# A nanobody against ribonuclease P protein component 1

The target was ribonuclease P protein component 1 from a Candidatus Woesearchaeota archaeon, part of the enzyme that trims precursor tRNAs.

Target sequence: MVSNKEVLKQELIGLSVKIIEAQNQSLKGLNGKIIDETKHTFVVLVNNNNKTIIKKGCVFQFKIKEKTFNVDGVLLEKRPEERIKIK

Starting nanobody: QVQLVESGGGLVQAGDSLRLSCAASGRTLSLIAMGWFRQALGKEREFVAVIIGSGGETYYTDSVKGRFTISRDNAKNTVYLQMNSLKPEDTAVYYCARALIYTYDELGNVDSYDYWGQGTQVTVSS

All structures and binding effects here were predicted by computation, and none is an experimental finding. Residues are numbered sequentially along each chain, without an antibody numbering scheme.

The site centered on a target strand running from Lys67 to Asp72. Helices contributed Asn4, Val7, Leu8, Val74 and Leu75, while neighboring strands and loops supplied Glu21, Ala22, Gln23, Lys28, Lys56, Gly57 and Val59. Every substitution was made in the binder, and each step was compared with the working design, the best one up to that point.

## Step 1: isoleucine in place of Leu100, glutamate in place of Asp105

In the binder's CDR3, Leu100 formed a backbone-to-backbone hydrogen bond with target Asp72 and rested against Asp72 and Leu75. Asp105 made a salt bridge to target Lys67. The pair seemed to hurt predicted binding, and no reliable pose emerged. Isoleucine branches close to the backbone and may have fitted poorly, but neither substitution was isolated.

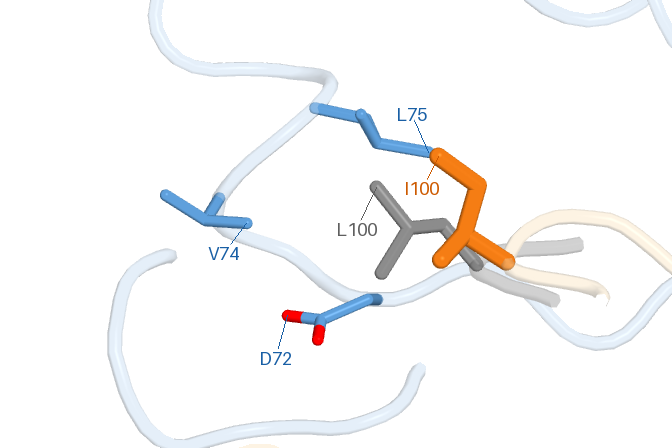
Isoleucine in place of Leu100 near Asp72, Val74 and Leu75, with the old side chain gray, the new one orange and target residues blue. Only one of the repeated predictions is pictured each time, with dashes for its possible hydrogen bonds; the text counts only contacts that most of the models share.

## Step 2: tyrosine in place of Arg98, valine of Ile101, tryptophan of Tyr102, leucine of Asp105

These CDR3 residues all met the target. Arg98 and Asp105 formed salt bridges with Asp72 and Lys67, Ile101 nestled among Asn4, Leu8, Val71 and Leu75, and Tyr102 lay against Asn70, bonded backbone to backbone. The variant behaved as a compromised binder in the model, with no dependable placement. Removing two charges while resizing two packed side chains left several possible causes.

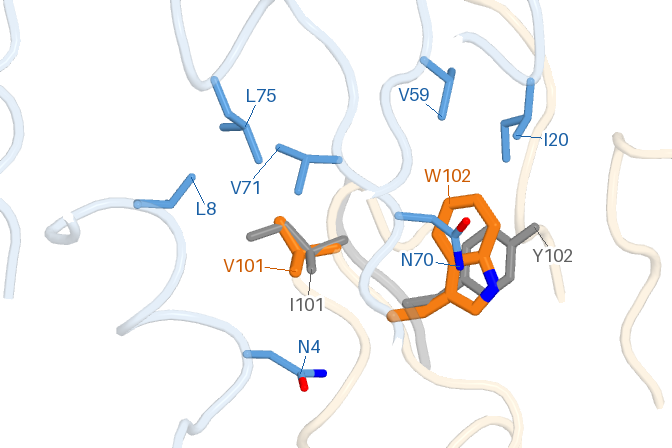
Valine in place of Ile101 and tryptophan in place of Tyr102, near target Leu8, Asn70, Val71 and Leu75.

## Step 3: tyrosine in place of Ser30, glutamate in place of Asp105

Ser30 in CDR1 hydrogen-bonded to target Asp72, and Asp105 still paired with target Lys67. Given these substitutions, the binder was predicted to bind better, and both were carried forward.

Tyr30 only grazed target Glu21, Ala22 and Gln23, Glu105 had no lasting contact, and Arg98 lost its salt bridge. Binder Leu31 and Tyr104 gained packing against target Ala22 and Asn70, respectively. The benefit may have come from the loops resettling, and the original salt bridges appeared dispensable.

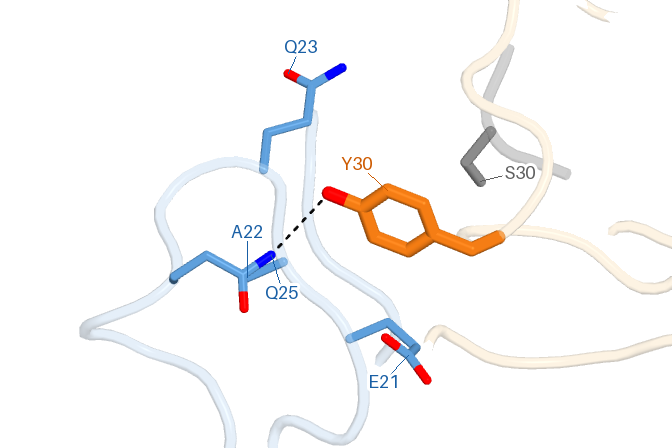
Tyrosine in place of Ser30 near target Glu21, Ala22 and Gln23, with the old binder laid onto the new pose.

## Step 4: glutamine in place of Tyr102

Tyr102 held target Asn70 through packing and a backbone hydrogen bond. Swapped into the working design, glutamine severely impaired predicted binding and left the pose uncertain. Glutamine can make the same backbone bond, so the loss pointed to the side chain, whose broad ring probably steadied CDR3 against the strand.

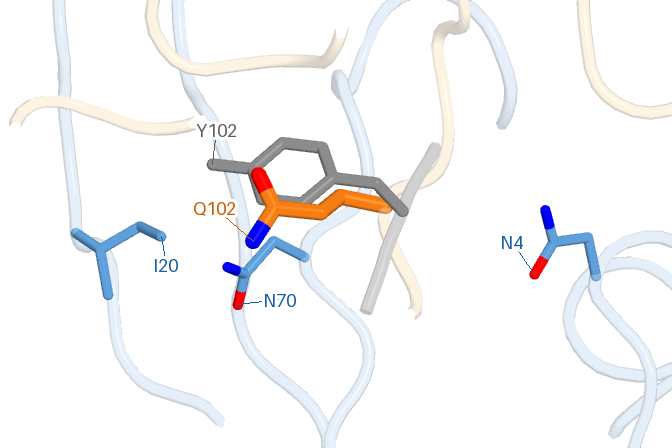
Glutamine in place of Tyr102, with target Asn4, Ile20 and Asn70.

## Step 5: asparagine in place of Ile32

Ile32 in CDR1 now only brushed target Asp72. Asparagine left the binder predicted to bind far more tightly, and it joined the working design. Asn32 hydrogen-bonded to Asp72, although binder Leu31 lost its contact with target Ala22. An amide donor probably suited the carboxylate much better than a hydrocarbon that could offer it no bond.

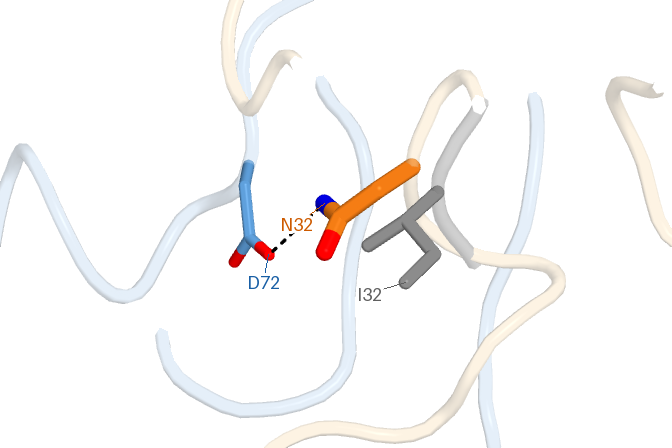
Asparagine in place of Ile32, beside target Asp72.

## Step 6: leucine in place of Arg27, aspartate of Asn32, isoleucine of Leu100, arginine of Tyr102

Target Asp72 then had a salt bridge from Arg27 in CDR1, a hydrogen bond from Asn32 and a backbone bond from Leu100. Arg27 also touched target Val74, and Tyr102 lay on target Asn70. Predicted affinity following these substitutions was far lower, with no trustworthy pose. Asp32 may have repelled Asp72, though losing Tyr102 could have been enough.

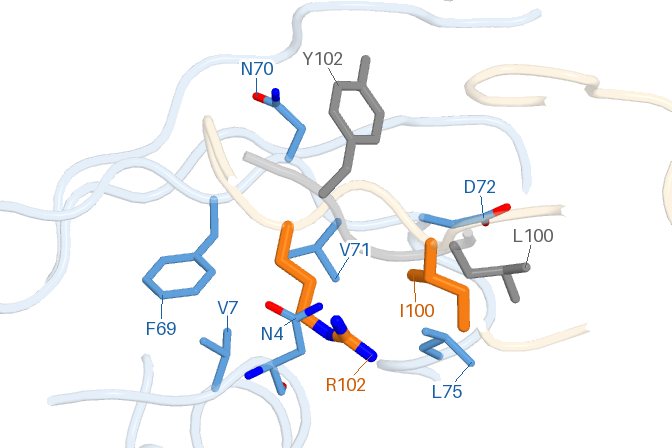
Isoleucine in place of Leu100 and arginine in place of Tyr102 near target Asn70, Asp72 and Leu75, with the variant laid onto the earlier pose.

## Step 7: arginine in place of Leu100

Leu100 packed against target Asp72 and Leu75 while bonding to the Asp72 backbone. Arginine seemed not to matter for predicted binding and was not adopted at this step. It reproduced those contacts without adding a salt bridge, suggesting that its hydrocarbon stem stood in for leucine.

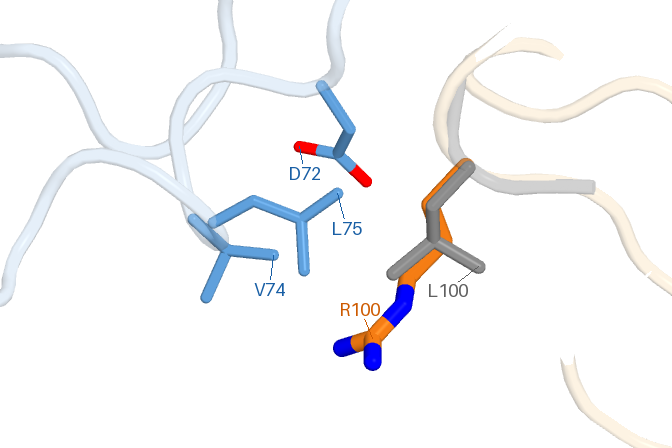
Arginine in place of Leu100, with target Asp72, Val74 and Leu75.

## Step 8: alanine in place of Ser54

Ser54 in CDR2 hydrogen-bonded to target Glu21 and Lys28 through its side chain, and to Glu21 through its backbone. The alanine variant was modelled as a weaker binder. Only the backbone bond survived, so the hydroxyl, able both to donate to an acid and to accept from an amine, probably mattered.

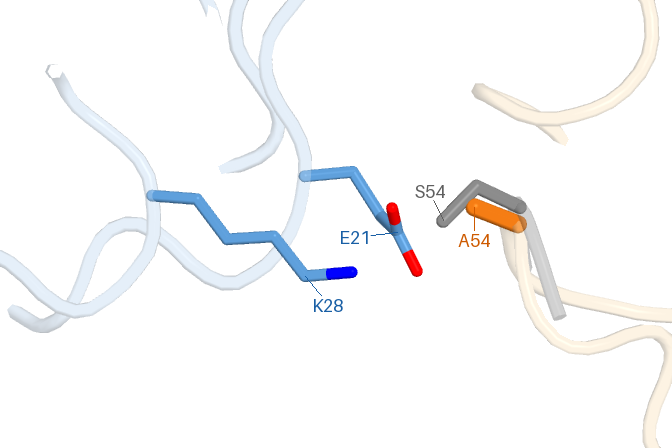
Alanine in place of Ser54, with target Glu21 and Lys28.

## Step 9: threonine in place of Tyr102

Tyr102 still lay along target Asn70, bonded to its backbone. Given threonine, the binder was expected to bind far worse, and it found no convincing pose. Neither a hydroxyl nor threonine's preference for strands appeared to make up for the ring.

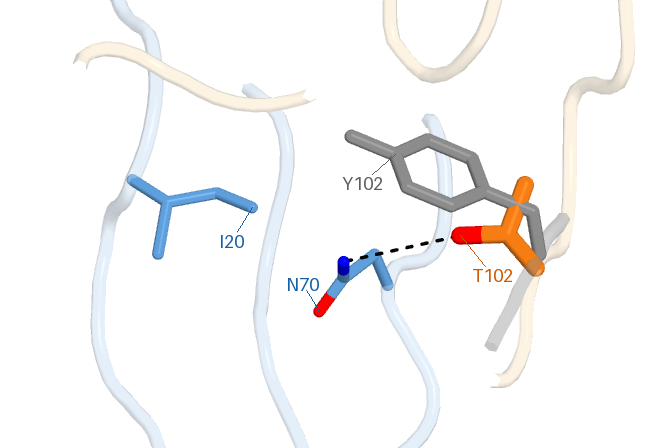
Threonine in place of Tyr102, with target Ile20 and Asn70.

## Step 10: valine in place of Arg27, asparagine of Ser54, serine of Ile101, leucine of Tyr104

Arg27 engaged target Asp72 and Val74, and Ser54 bridged target Glu21 and Lys28. Ile101 filled the target's largely hydrophobic pocket by Leu8, Val71 and Leu75, while Tyr104 rested on target Asn70. Together, the substitutions greatly impaired computed binding.

The pose shifted, Val27 and Leu104 made no steady contact, and Asn54 kept only the backbone bond. Ser101 hydrogen-bonded to target Asn4 and touched Val71 but no longer reached either leucine. An underfilled pocket was one plausible cost among several.

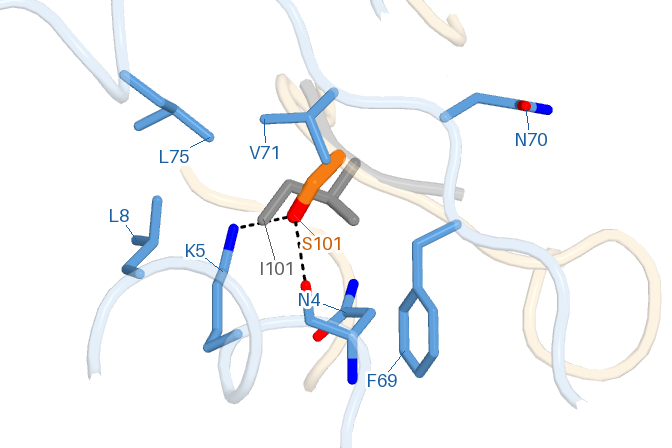
Serine in place of Ile101, with target Asn4, Leu8, Val71 and Leu75.

## Step 11: phenylalanine in place of Leu31, glycine of Ser54, isoleucine of Leu100 and of Tyr104

Leu31 in CDR1 lay against target Glu21, Gly57 and Val59. Ser54 bonded to target Glu21 and Lys28, Leu100 met Asp72 and Leu75, and Tyr104 met Asn70. The set left the binder predicted to bind far less tightly, without a credible pose. All three variants with Ile100 had failed to dock convincingly, though each carried other substitutions.

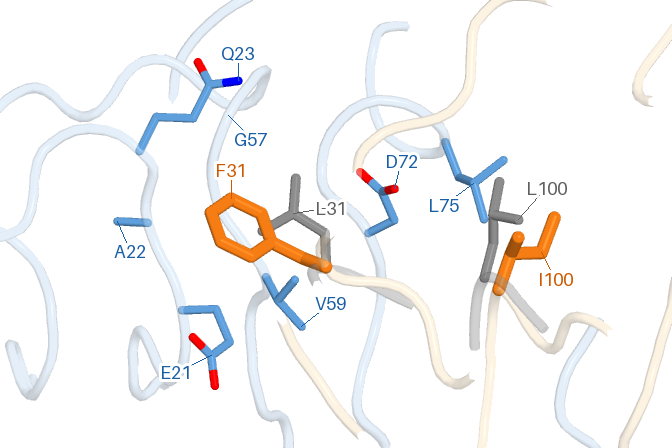
Phenylalanine in place of Leu31 and isoleucine in place of Leu100, with target Glu21, Val59, Asp72 and Leu75.

## Step 12: glutamate in place of Gly55, arginine of Glu57 and of Leu100, threonine of Ser112

Binder Gly55 and Glu57 in CDR2 and Ser112 in CDR3 had no persistent target contacts, while Leu100 met target Asp72 and Leu75. Predicted affinity turned out higher, and all four substitutions entered the working design.

Glu55 formed a salt bridge with target Lys28, despite sitting near the like charge of Glu21, and binder Ile101 gained contact with target Val7. Arg100 kept leucine's contacts, while Arg57 and Thr112 stayed clear of the target. The salt bridge was a plausible contributor but was never tested alone.

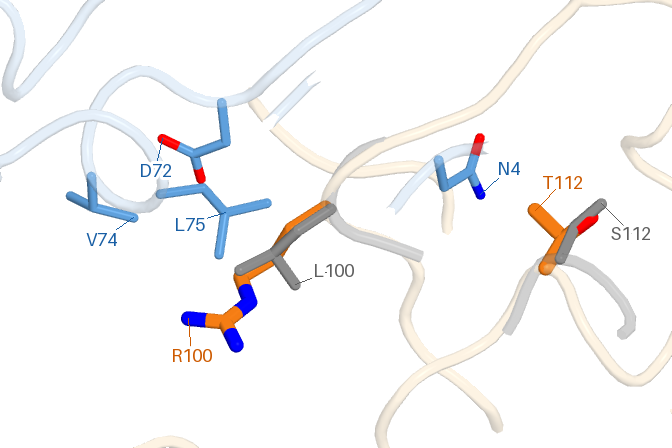
Arginine in place of Leu100 and threonine in place of Ser112, with target Asn4, Asp72, Val74 and Leu75.

## Step 13: glutamate in place of Leu31, asparagine in place of Tyr102

Leu31 covered target Glu21, Gln23, Gly57 and Val59, and Tyr102 flanked target Asn70. The pair seemed to hurt predicted binding badly, leaving no reliable pose. Glu31 would have put an acid beside Glu21, but removal of the tyrosine could also explain the result.

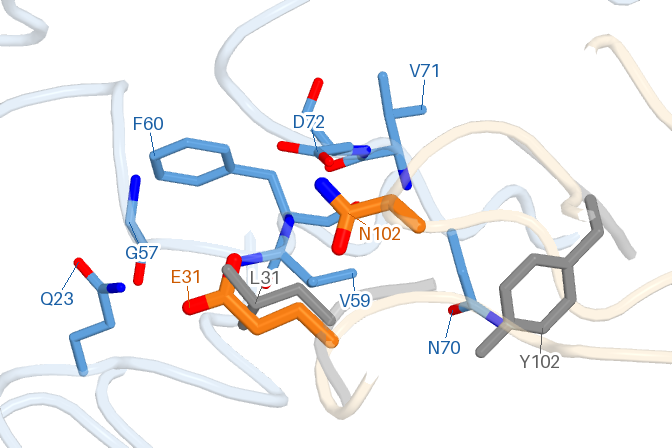
Glutamate in place of Leu31 and asparagine in place of Tyr102 near target Gln23, Val59 and Asn70, with the variant laid onto the earlier pose.

## Step 14: phenylalanine in place of Leu31, isoleucine of Asn32, leucine of Arg100 and of Ile101

Leu31 covered the patch around target Val59, Asn32 and Arg100 bonded to target Asp72, and Ile101 filled the pocket. This variant behaved as a poorer binder in the predictions.

Phe31 touched only target Glu21 and Ala22, Ile32 gave up the hydrogen bond, and Leu101 missed target Val7. Leu100 matched arginine's contacts. In light of step 5, losing Asn32 likely contributed.

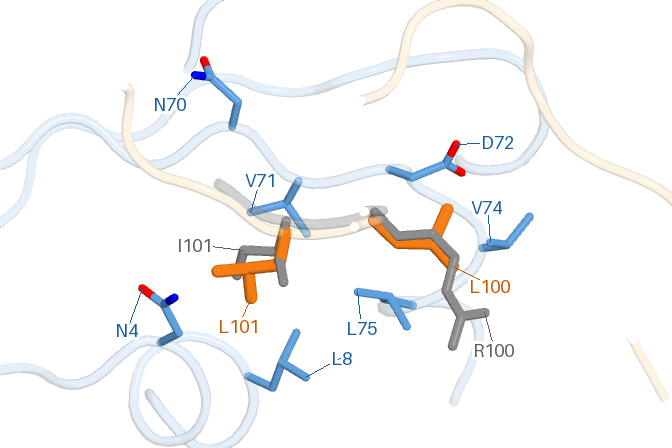
Leucine in place of both Arg100 and Ile101, with target Leu8, Val71, Asp72 and Leu75.

## Step 15: tyrosine in place of Arg27

Arg27 by now sat near the like charge of target Lys56, without its earlier salt bridge. Given tyrosine, the binder was expected to bind about the same, and arginine stayed. Tyr27 made no stable contact, suggesting that the possible repulsion had cost little.

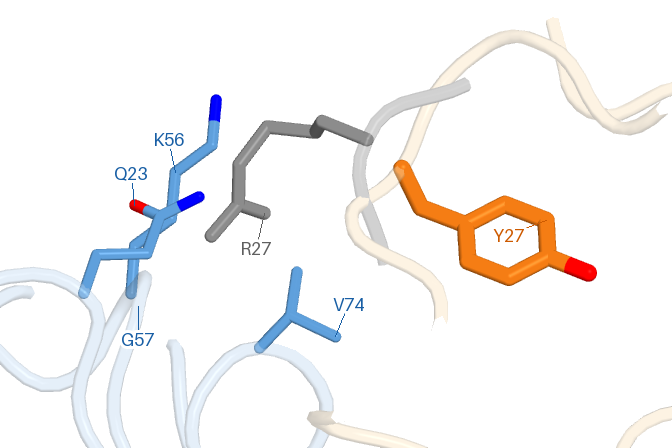
Tyrosine in place of Arg27, with target Gln23, Lys56, Gly57 and Val74.

## Step 16: tyrosine in place of Arg27 and of Ile101

Arg27 lay near target Lys56, and Ile101 contacted target Asn4, Val7, Leu8, Val71 and Leu75. Swapped into the working design, the tyrosines sharply impaired predicted binding.

Tyr27 again made no steady contact and had been neutral alone, which implicated Tyr101. It hydrogen-bonded to the backbone of target Asn4 and Lys5 and reached Phe69, but lost Leu8 and Leu75. As with serine, polar bonds apparently could not replace packing against those leucines.

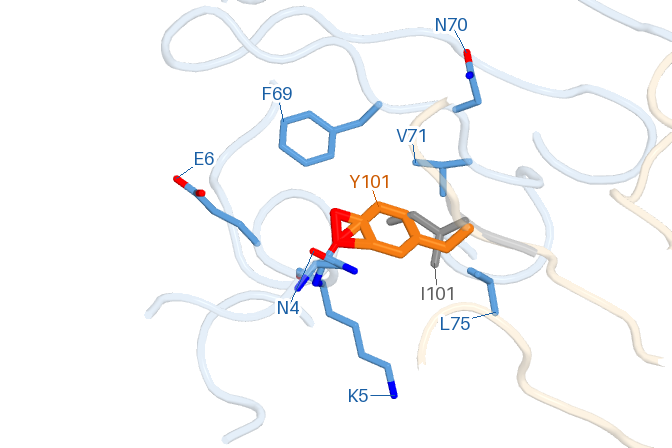
Tyrosine in place of Ile101, with target Asn4, Lys5, Phe69, Val71 and Leu75.

## Step 17: asparagine in place of Arg27, glutamate of Tyr30, proline of Asn32, leucine of Tyr102

Arg27 neighbored target Lys56, Tyr30 skimmed target Glu21 through Gln23, and Asn32 and Tyr102 held target Asp72 and Asn70, respectively. The substitutions left the binder predicted to bind far less tightly, with its placement unresolved. Proline cannot donate a hydrogen bond and leucine lacks a ring, so either could have contributed.

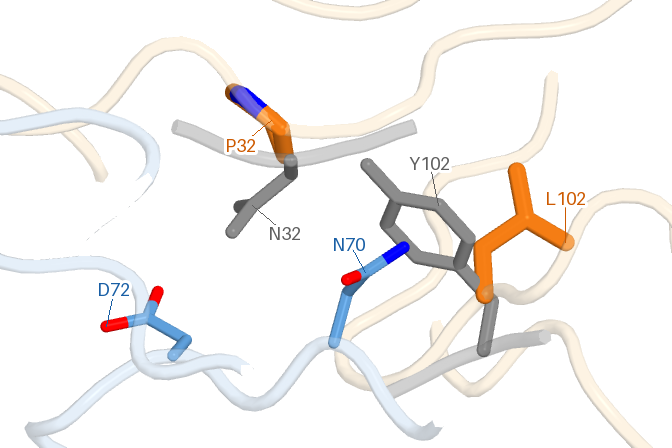
Proline in place of Asn32 and leucine in place of Tyr102 near target Asn70 and Asp72, with the variant laid onto the earlier pose.

## The resulting design and the target's preferences

The best design came from step 12 and carried Tyr30, Asn32, Glu55, Arg57, Arg100, Glu105 and Thr112. It was predicted to bind far better than the start, with a confidently modelled interface.

Final nanobody: QVQLVESGGGLVQAGDSLRLSCAASGRTLYLNAMGWFRQALGKEREFVAVIIGSEGRTYYTDSVKGRFTISRDNAKNTVYLQMNSLKPEDTAVYYCARARIYTYEELGNVDTYDYWGQGTQVTVSS

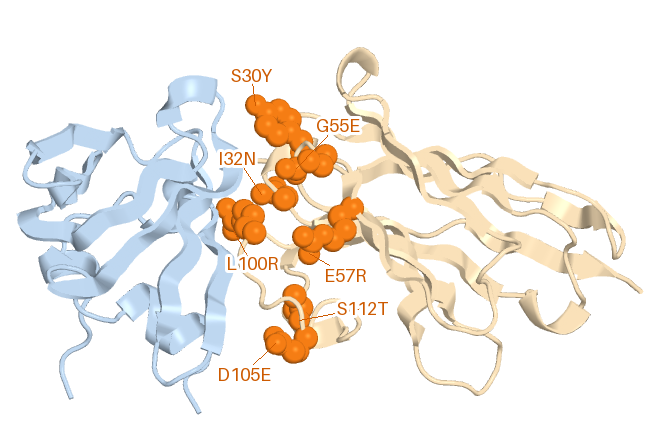
The whole final complex, with the target pale blue, the binder pale orange and side chains differing from the start as orange spheres.

The predictions favored a CDR3 paired with the target strand, with binder positions 100 and 102 bonded to the backbone of Asp72 and Asn70, and Thr103 resting on target Phe69. Position 102 called for tyrosine, since every variant without it lost a dependable pose. Position 101 favored isoleucine, reaching target Leu8 and Leu75, while position 100 accepted leucine or arginine.

Around that core, the predictions favored a neutral hydrogen-bond donor, asparagine, at binder position 32 facing target Asp72, and a serine hydroxyl at 54 between target Glu21 and Lys28. Support was less direct for leucine at 31 over target Val59 and glutamate at 55 beside target Lys28. Position 27 tolerated arginine or tyrosine.

The clearest things to avoid were replacing Tyr102, removing the Ser54 hydroxyl, and putting isoleucine at 32 or tyrosine at 101. Serine at 101, isoleucine at 100 and acids at 31 or 32 also looked unfavorable, though only in combination with other substitutions.